The target is a STAS domain-containing protein from Priestia megaterium.

Target sequence: MNEAFDRMIELFTLYYGQVSEAQSQAQKMLISELSTPVISISDTVGVLPLIGQVDDYKNSDFAKKVMLQAKELNLSCLIIDLSGAPSIDTMMTNELFQVIKMLDLLGIDTTITGIRPEIALTAVQLGIDMSKLKTYGKLKDAVNKLLHK

Starting minibinder sequence: SLRAVKGRRDELIAERFVLRGDLNSALEEGESRAIRREIRRLQARIAEVTRMIDDLEALIAEMNN

Predicted starting complex, target first:
């Protein structure tokens, strides 16, 4: 292949790489701003469903948004559903469990549902005391337990 | 190695946590009884591995004196 052809391929590859990265960053920022969905299911119980690639929350100030929503909704309990999040990275796992700790300090109980073994292992490796955490295999069972007290 | 043993303990703790969720969602007593038996097995293994870790750390501490 001649040098002019190779040069053109390099320039197009660089250009499309920059455009594709910019589009991906804009999509992540938009999703981050729209996806703070603590959902009230009773006067005092809410659900936080984590869906998809959870690293999309990195630029969203996730912890602050969850805490503000829990206070605005006057929650005494928050169910954190991980069934839609097949993997999360170490930093997001740490932030999630920091949120759980802060909610406990505010007197808001948490229950984890649908946690996968990989995420549970990451939490253990981060030094989280798993013995103090409430958990269910399925969201529906946590909802049934908490709404029929 | 000490790192490998700690890694195994962490895996067992994580397995136990997932099984606790399964137990809380179990619909039948036979299923619940089987899950409780597995949790007890994991608890015993975690205790064994924890003792191995403690023994190894104590040995390392003695070697550094």
């Amino acid at each position: 292949m001649n040098e002019a052809f190779d040069r053109m391929i390099e320039l197009f590859t660089l250009y499309y790489g920059q455009v594709s990265e910019a589009q991906s960053q804009a999509q992540k920022m938009l999703i981050s701003e729209l996806s703070t969905p603590v959902i009230s299911i009773s006067d005092t119980v809410g659900v936080l469903p984590l869906i998809g690639q959870v690293d999309d929350y990195k630029n969203s100030d996730f912890a602050k948004k969850v805490m503000l929503q829990a206070k605005e909704l006057n929650l005494s309990c928050l169910i954190i559903d991980l069934s839609g999040a097949p993997s999360i990275d170490t930093m997001m796992t740490n932030e999630l469990f920091q949120v759980i700790k802060m909610l406990d300090l505010l007197g808001i109980d948490t229950t984890i549902t649908g946690i996968r073994p990989e995420i549970a292992l990451t939490a253990v490796q981060l030094g989280i005391d798993m013995s103090k955490l409430k958990t269910y295999g399925k969201l529906k069972d946590a909802v049934n337990k908490l709404l029929h007290k | 190695s000490l790192r490998a043993v700690k890694g195994r303990r962490d895996e067992l703790i994580a397995e136990r946590f997932v099984l606790r969720g399964d137990l809380n969602s179990a619909l039948e007593e036979g299923e619940s009884r089987a899950i409780r038996r597995e949790i007890r097995r994991l608890q015993a293994r975690i205790a064994e591995v924890t003792r191995m870790i403690d023994d190894l750390e104590a040995l390392i501490a003695e070697m550094n004196n």

Every structure and every statement about binding here comes from computation, not from experiment.

## Candidate 1: G21I

G21I was predicted to reduce binding sharply relative to the starting design, which served as the first template. Gly21, in the binder's first helix, had formed a backbone-to-backbone hydrogen bond with the target's Gly137. With isoleucine there, the binder could not be placed reliably on the target. Two backbones that approach so closely probably leave no room for a branched side chain. The edit was dropped.

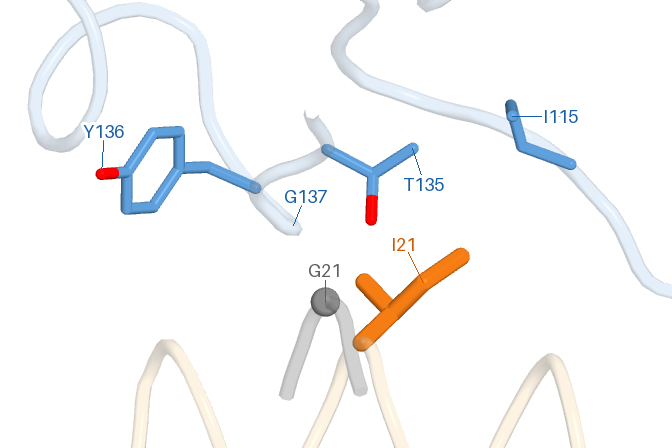
G21I near target residues Ile115, Thr135, Tyr136 and Gly137, with the old residue in gray, the new side chain in orange and the target's residues in blue. The close-ups each come from a single predicted structure, whose polar contacts are dashed; the text counts only contacts that most of the models share.

## Candidate 2: A14M, R20S and N24H

Under A14M, R20S and N24H, predicted affinity moved far downward, and the template stayed as it was. The binder's Ala14 had nestled against the target's Ala120 and Leu121. Farther along the helix, Arg20 had hydrogen-bonded to the target backbone at Met130 and Leu133, while Asn24 did so at Thr135 and leaned on the target's Tyr136.

No dependable complex emerged. Serine may be too short to replace arginine, and methionine or histidine may crowd the surface, but the three effects could not be separated.

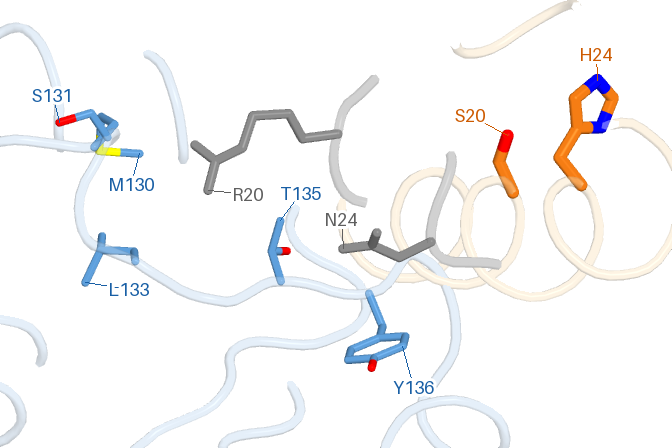
R20S and N24H overlaid on the template's pose, with target residues Met130, Ser131, Leu133, Thr135 and Tyr136.

## Candidate 3: F17T, R20L and S25Q

The affinity of the F17T, R20L and S25Q variant was estimated to be far lower than the template's. Phe17, midway along the binder's first helix, had rested among the target's Ile115, Met130, Leu133 and Thr135. The binder's Ser25 had hydrogen-bonded to the target's Asp141 and to its backbone at Gly137 and Lys138.

The candidate had no convincing binding mode and was discarded. Threonine offers much less nonpolar surface than phenylalanine, and leucine's side chain cannot make arginine's hydrogen bonds, so several losses may have added up.

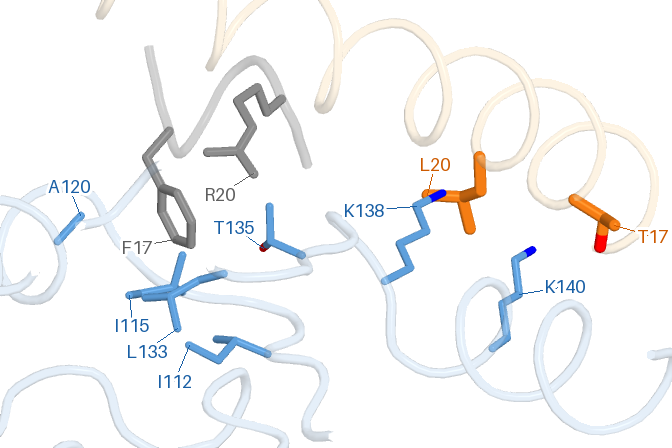
F17T and R20L overlaid on the template's pose, with target residues including Ile115, Ala120, Leu133 and Thr135.

## Candidate 4: L27K

With L27K, modelled affinity appeared higher than the template's. Leu27, near the end of the binder's first helix, had made no lasting contact with the target. Lysine formed a salt bridge with the target's Asp141, although it also came near the target's positively charged Lys140. The attraction plausibly outweighed the repulsion, and this candidate became the template.

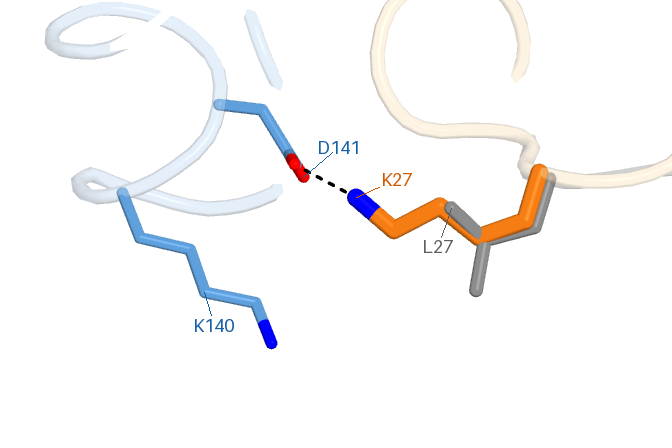
L27K beside the target's Lys140 and Asp141.

## Candidate 5: G7Q, E11Q and I13K

With G7Q, E11Q and I13K, the design was expected to rank below the template as a binder. Position 7 of the first helix had no steady contact before or after. Glu11 had lain against the target's Leu121, which glutamine only grazed, and Lys13 kept isoleucine's contact with the target's Val124. Looser packing or a charge beside a nonpolar residue could explain the decline, but this candidate isolated neither. None of its edits was kept.

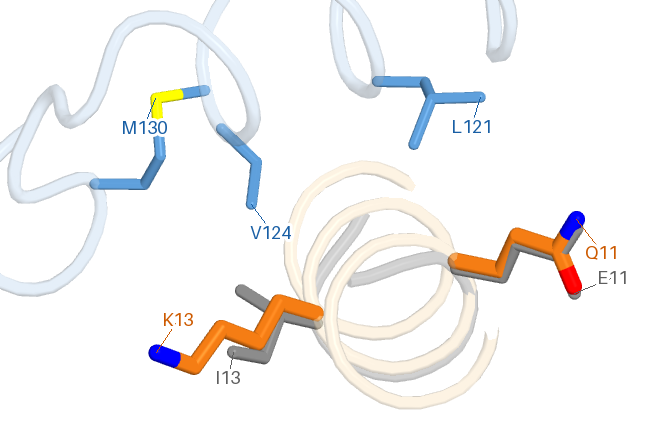
I13K and E11Q with the target's Leu121, Val124 and Met130.

## Candidate 6: I13Y

The predicted effect of I13Y was to reduce binding relative to the template. Tyrosine met the target's Val124 just as the binder's Ile13 had, so the contacts alone did not explain the loss. A compact aliphatic side chain may suit this valine better than a large ring with a polar tip. Isoleucine stayed.

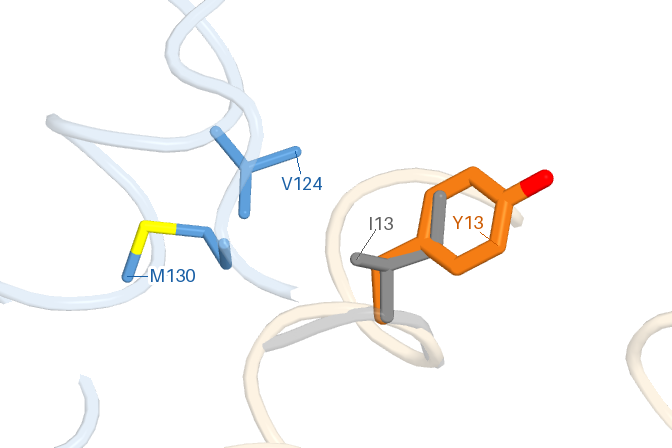
I13Y with the target's Val124 and Met130.

## Candidate 7: S25D

Under S25D, computed affinity hardly moved. Aspartate preserved the hydrogen bonds from the binder's Ser25 to the target backbone at Gly137 and Lys138, and it fitted more closely against both residues. However, it lost the hydrogen bond to the target's Asp141 and put a like charge beside it. Gains and costs may have cancelled, and the template kept its serine.

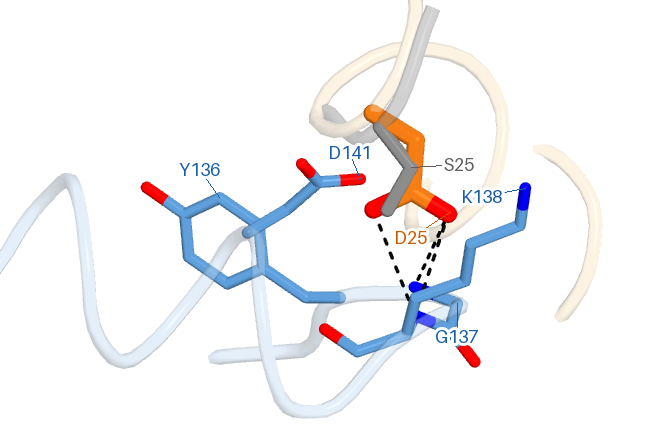
S25D with the target's Tyr136, Gly137, Lys138 and Asp141.

## Candidate 8: S25R

The S25R variant's affinity was estimated to be much lower than the template's. Arginine might seem a natural partner for the target's Asp141, yet no trustworthy bound arrangement was found, and the edit was dropped. Serine and aspartate are both short and can accept hydrogen bonds from backbone NH groups, whereas arginine is a long donor. Fitting the target's loop at Gly137 and Lys138 probably mattered more than complementing the nearby charge.

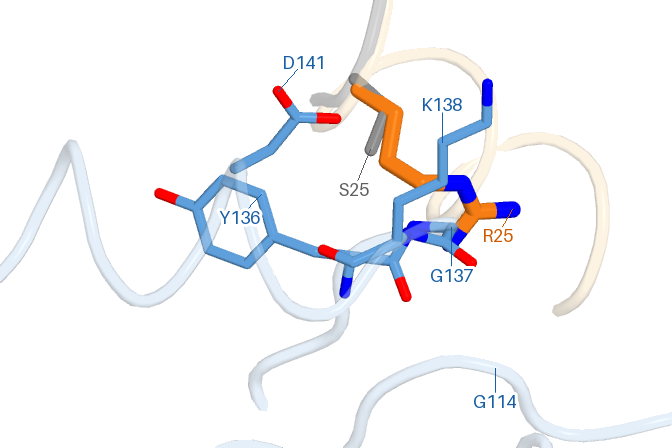
S25R overlaid on the template's pose, with target residues including Gly137, Lys138 and Asp141.

## Candidate 9: A14V, F17I and S25R

Combining A14V, F17I and S25R seemingly left predicted affinity far below the template's. The binder's placement became uncertain, and all three edits were set aside. S25R had already caused a large loss alone, so this result said little about the other two. Valine might crowd the target's Ala120 and Leu121, and isoleucine might underfill the site of the binder's Phe17, but neither explanation was needed.

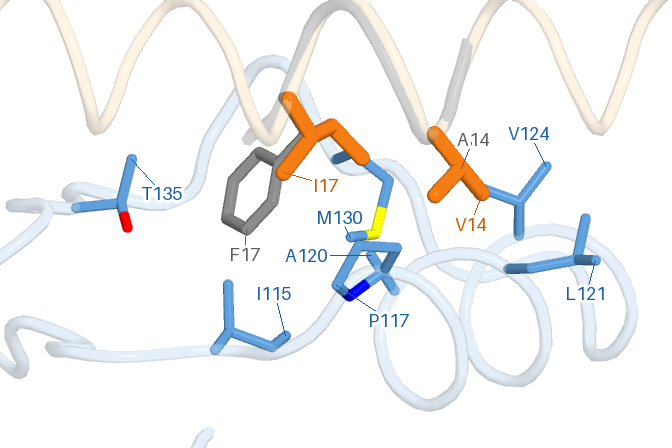
F17I and A14V overlaid on the template's pose, with target residues including Ile115, Ala120, Leu121 and Met130.

## Candidate 10: D22R

With D22R, the design was predicted to rank alongside the template as a binder. Asp22, in the binder's first helix, had only brushed the target's Gly137, and arginine did the same. That even a charge reversal made so little difference suggested a side chain at the margin of the interface. The template was unchanged.

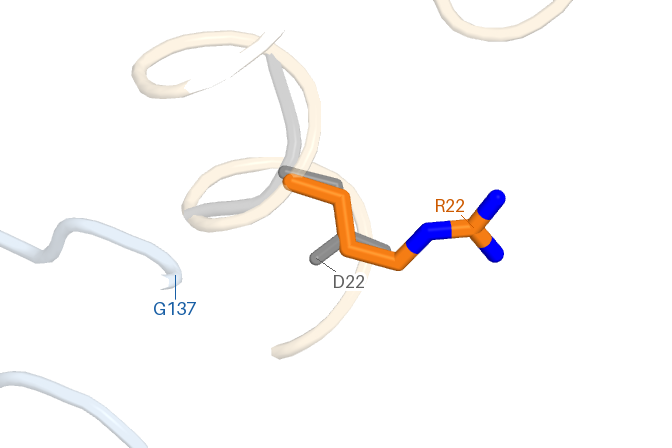
D22R near the target's Gly137.

## Candidate 11: V18L

V18L did essentially nothing to predicted binding. The binder's Val18 had made only glancing contact with the target's Ile115, Pro117 and Ala120, and the longer leucine settled against all three. This nonpolar patch accommodated the extra bulk, but the closer fit brought no clear benefit, so the template retained valine.

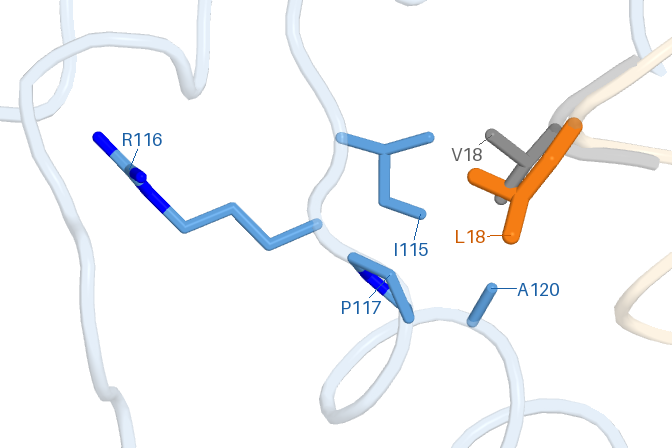
V18L with the target's Ile115, Arg116, Pro117 and Ala120.

## Candidate 12: G30R

Under G30R, the binder's modelled affinity stayed about where it was. Position 30 lay in a loop after the first helix, and neither glycine nor arginine made a lasting contact with the target. The new charge apparently had no partner across the interface, and the edit was not carried forward.

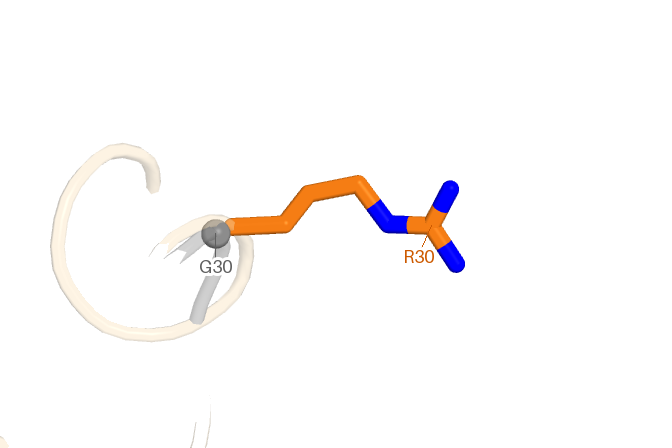
G30R, with no target residue close enough to be drawn.

## Candidate 13: G21Y

The G21Y variant's affinity was estimated to be far below that of the template. Where the binder's Gly21 had bonded to the backbone of the target's Gly137, tyrosine left no well-defined complex. An aromatic ring thus fared like the branched isoleucine before it, supporting the idea that this spot lacked room for a bulky side chain. Glycine stayed.

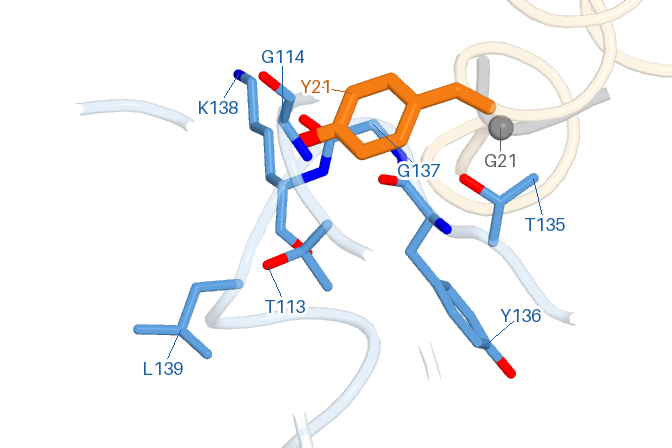
G21Y overlaid on the template's pose, with target residues including Gly114, Thr135, Tyr136 and Gly137.

## Candidate 14: F17L

With F17L, computed affinity appeared much lower than the template's. The binder's Phe17 had touched the target's Ile115, Met130, Leu133 and Thr135, but the leucine variant could not be positioned with any certainty and was rejected. This single edit suggested that being hydrophobic was not enough. The size and flat shape of the ring were probably needed to span those residues.

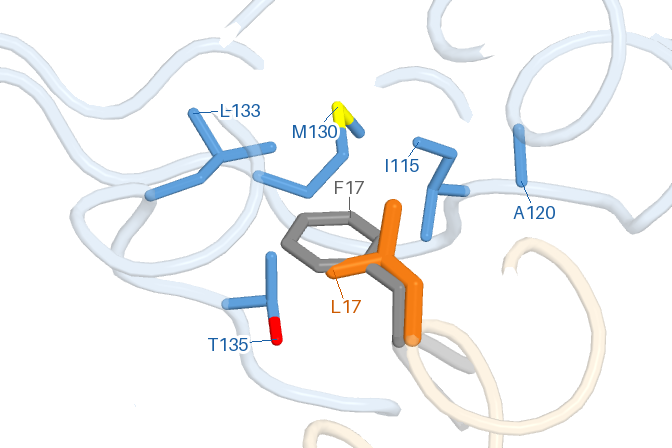
F17L with the target's Ile115, Ala120, Met130, Leu133 and Thr135.

## Candidate 15: A4E, V18L and S25D

With A4E, V18L and S25D, the design was expected to rank above the template as a binder. Position 4, early in the first helix, had no steady target contact as either residue. Leu18 again fitted against the target's Ile115, Pro117 and Ala120 more fully than valine. The binder's Asp25 kept the hydrogen bonds to the target backbone at Gly137 and Lys138, despite the like charge of nearby Asp141.

V18L and S25D had each been about neutral, and A4E had not been tried alone. Small benefits may have accumulated, or Glu4 may have acted indirectly, so no single edit earned the credit. All three entered the template.

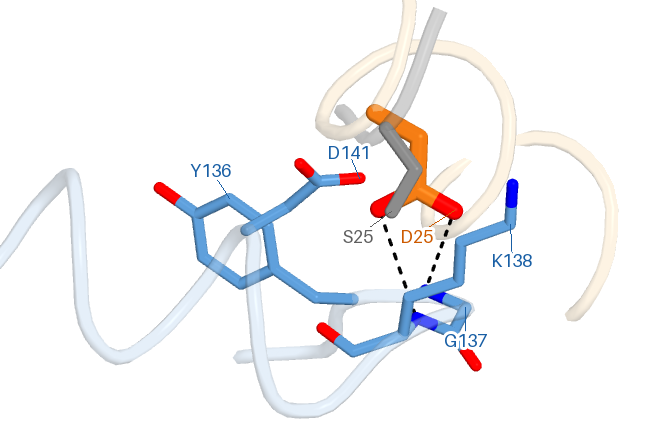
S25D in the combined variant, with the target's Tyr136, Gly137, Lys138 and Asp141.

## Candidate 16: I13K

What I13K did to predicted binding was to reduce it greatly, and the edit was dropped. Lysine still reached the target's Val124, as the binder's Ile13 had, so no lost contact accounted for the fall. A charged group beside a nonpolar surface may have been costly. That reading also fitted the milder decline of candidate 5, which included I13K, and the tyrosine result likewise pointed to a preference for a purely aliphatic residue.

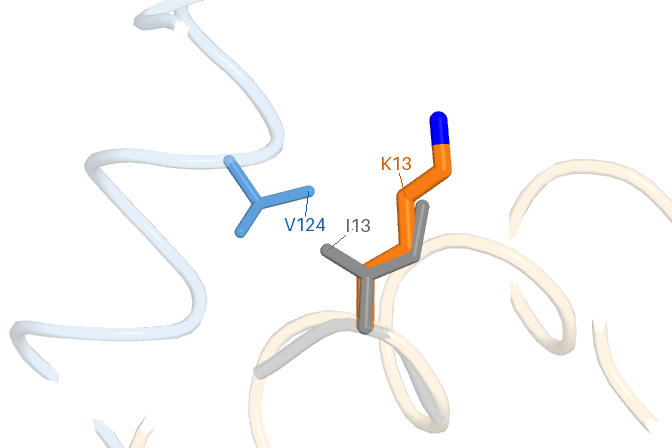
I13K beside the target's Val124.

## Candidate 17: G30P

Under G30P, predicted affinity did not move appreciably. Proline restricts a backbone far more than glycine does, but neither residue engaged the target from this binder loop. As with arginine, position 30 seemed tolerant of change without benefiting from it. The template remained the same.

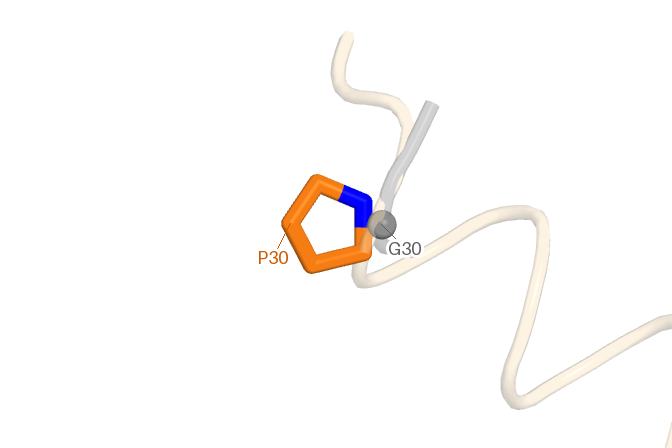
G30P, with no target residue near enough to appear.

## Candidate 18: E31P

The E31P variant's affinity was estimated to be far higher than the template's, and the edit was kept. Neither glutamate nor proline at this loop position made steady contact with the target, but contacts shifted elsewhere. The binder's Ile13 now reached the target's Met130, and its Glu28 settled against the target's Asp141 and Lys145. Meanwhile, the binder's Asp10 and Leu18 lost touch with the target's Gln125 and Ala120, respectively, and its Lys27 lost the salt bridge to Asp141.

Proline may have stiffened the loop and adjusted how the first helix lay on the target. With both gains and losses, the contacts did not fully explain so large an improvement.

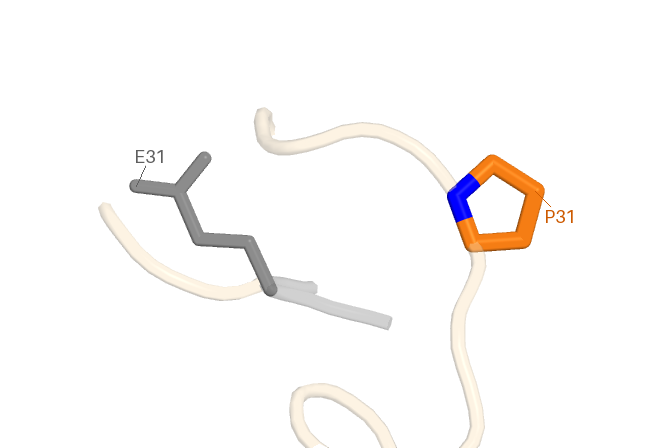
E31P with the old binder overlaid on the new pose and no target residue close enough to be drawn.

## The final design

Candidate 18 was the best design overall, carrying A4E, V18L, S25D, L27K and E31P. It was predicted to bind far better than the starting design, and its interface was modelled with confidence.

Final sequence: SLREVKGRRDELIAERFLLRGDLNDAKEEGPSRAIRREIRRLQARIAEVTRMIDDLEALIAEMNN

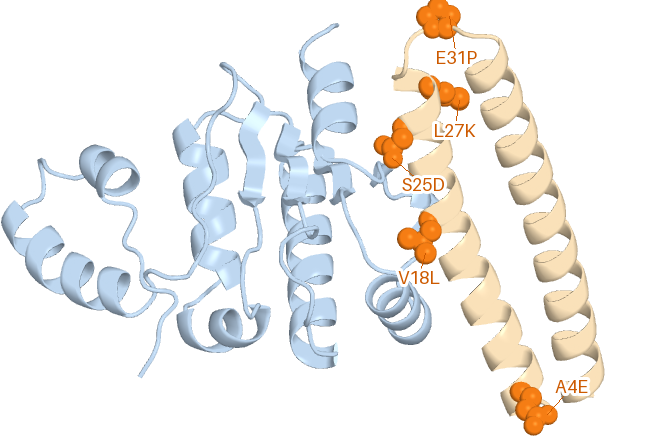
The final complex, with the target in pale blue, the binder in pale orange and the side chains that differ from the start as orange spheres.

## What this target wants from a binder

The predictions favored a helix that combined nonpolar packing with hydrogen bonds to the target's backbone. On the nonpolar side, they preferred the ring of Phe17 among the target's Ile115, Met130, Leu133 and Thr135, and aliphatic Ile13 against the target's Val124. The binder's Asp10, Glu11 and small Ala14 bordered this patch, and position 18 accepted valine or leucine.

On the polar side, they favored glycine at binder position 21 and a short hydrogen-bonding residue, serine or aspartate, at 25. The binder's Arg20 and Asn24 also bonded to the target backbone, although, like Ala14, they were only changed in combinations. Beyond this core, predicted binding benefited from proline at loop position 31, which came with new contacts for Glu28, and from lysine at 27, although its salt bridge did not persist.

The predictions argued against bulk at binder position 21, a smaller side chain at 17, lysine or tyrosine at 13, and arginine at 25.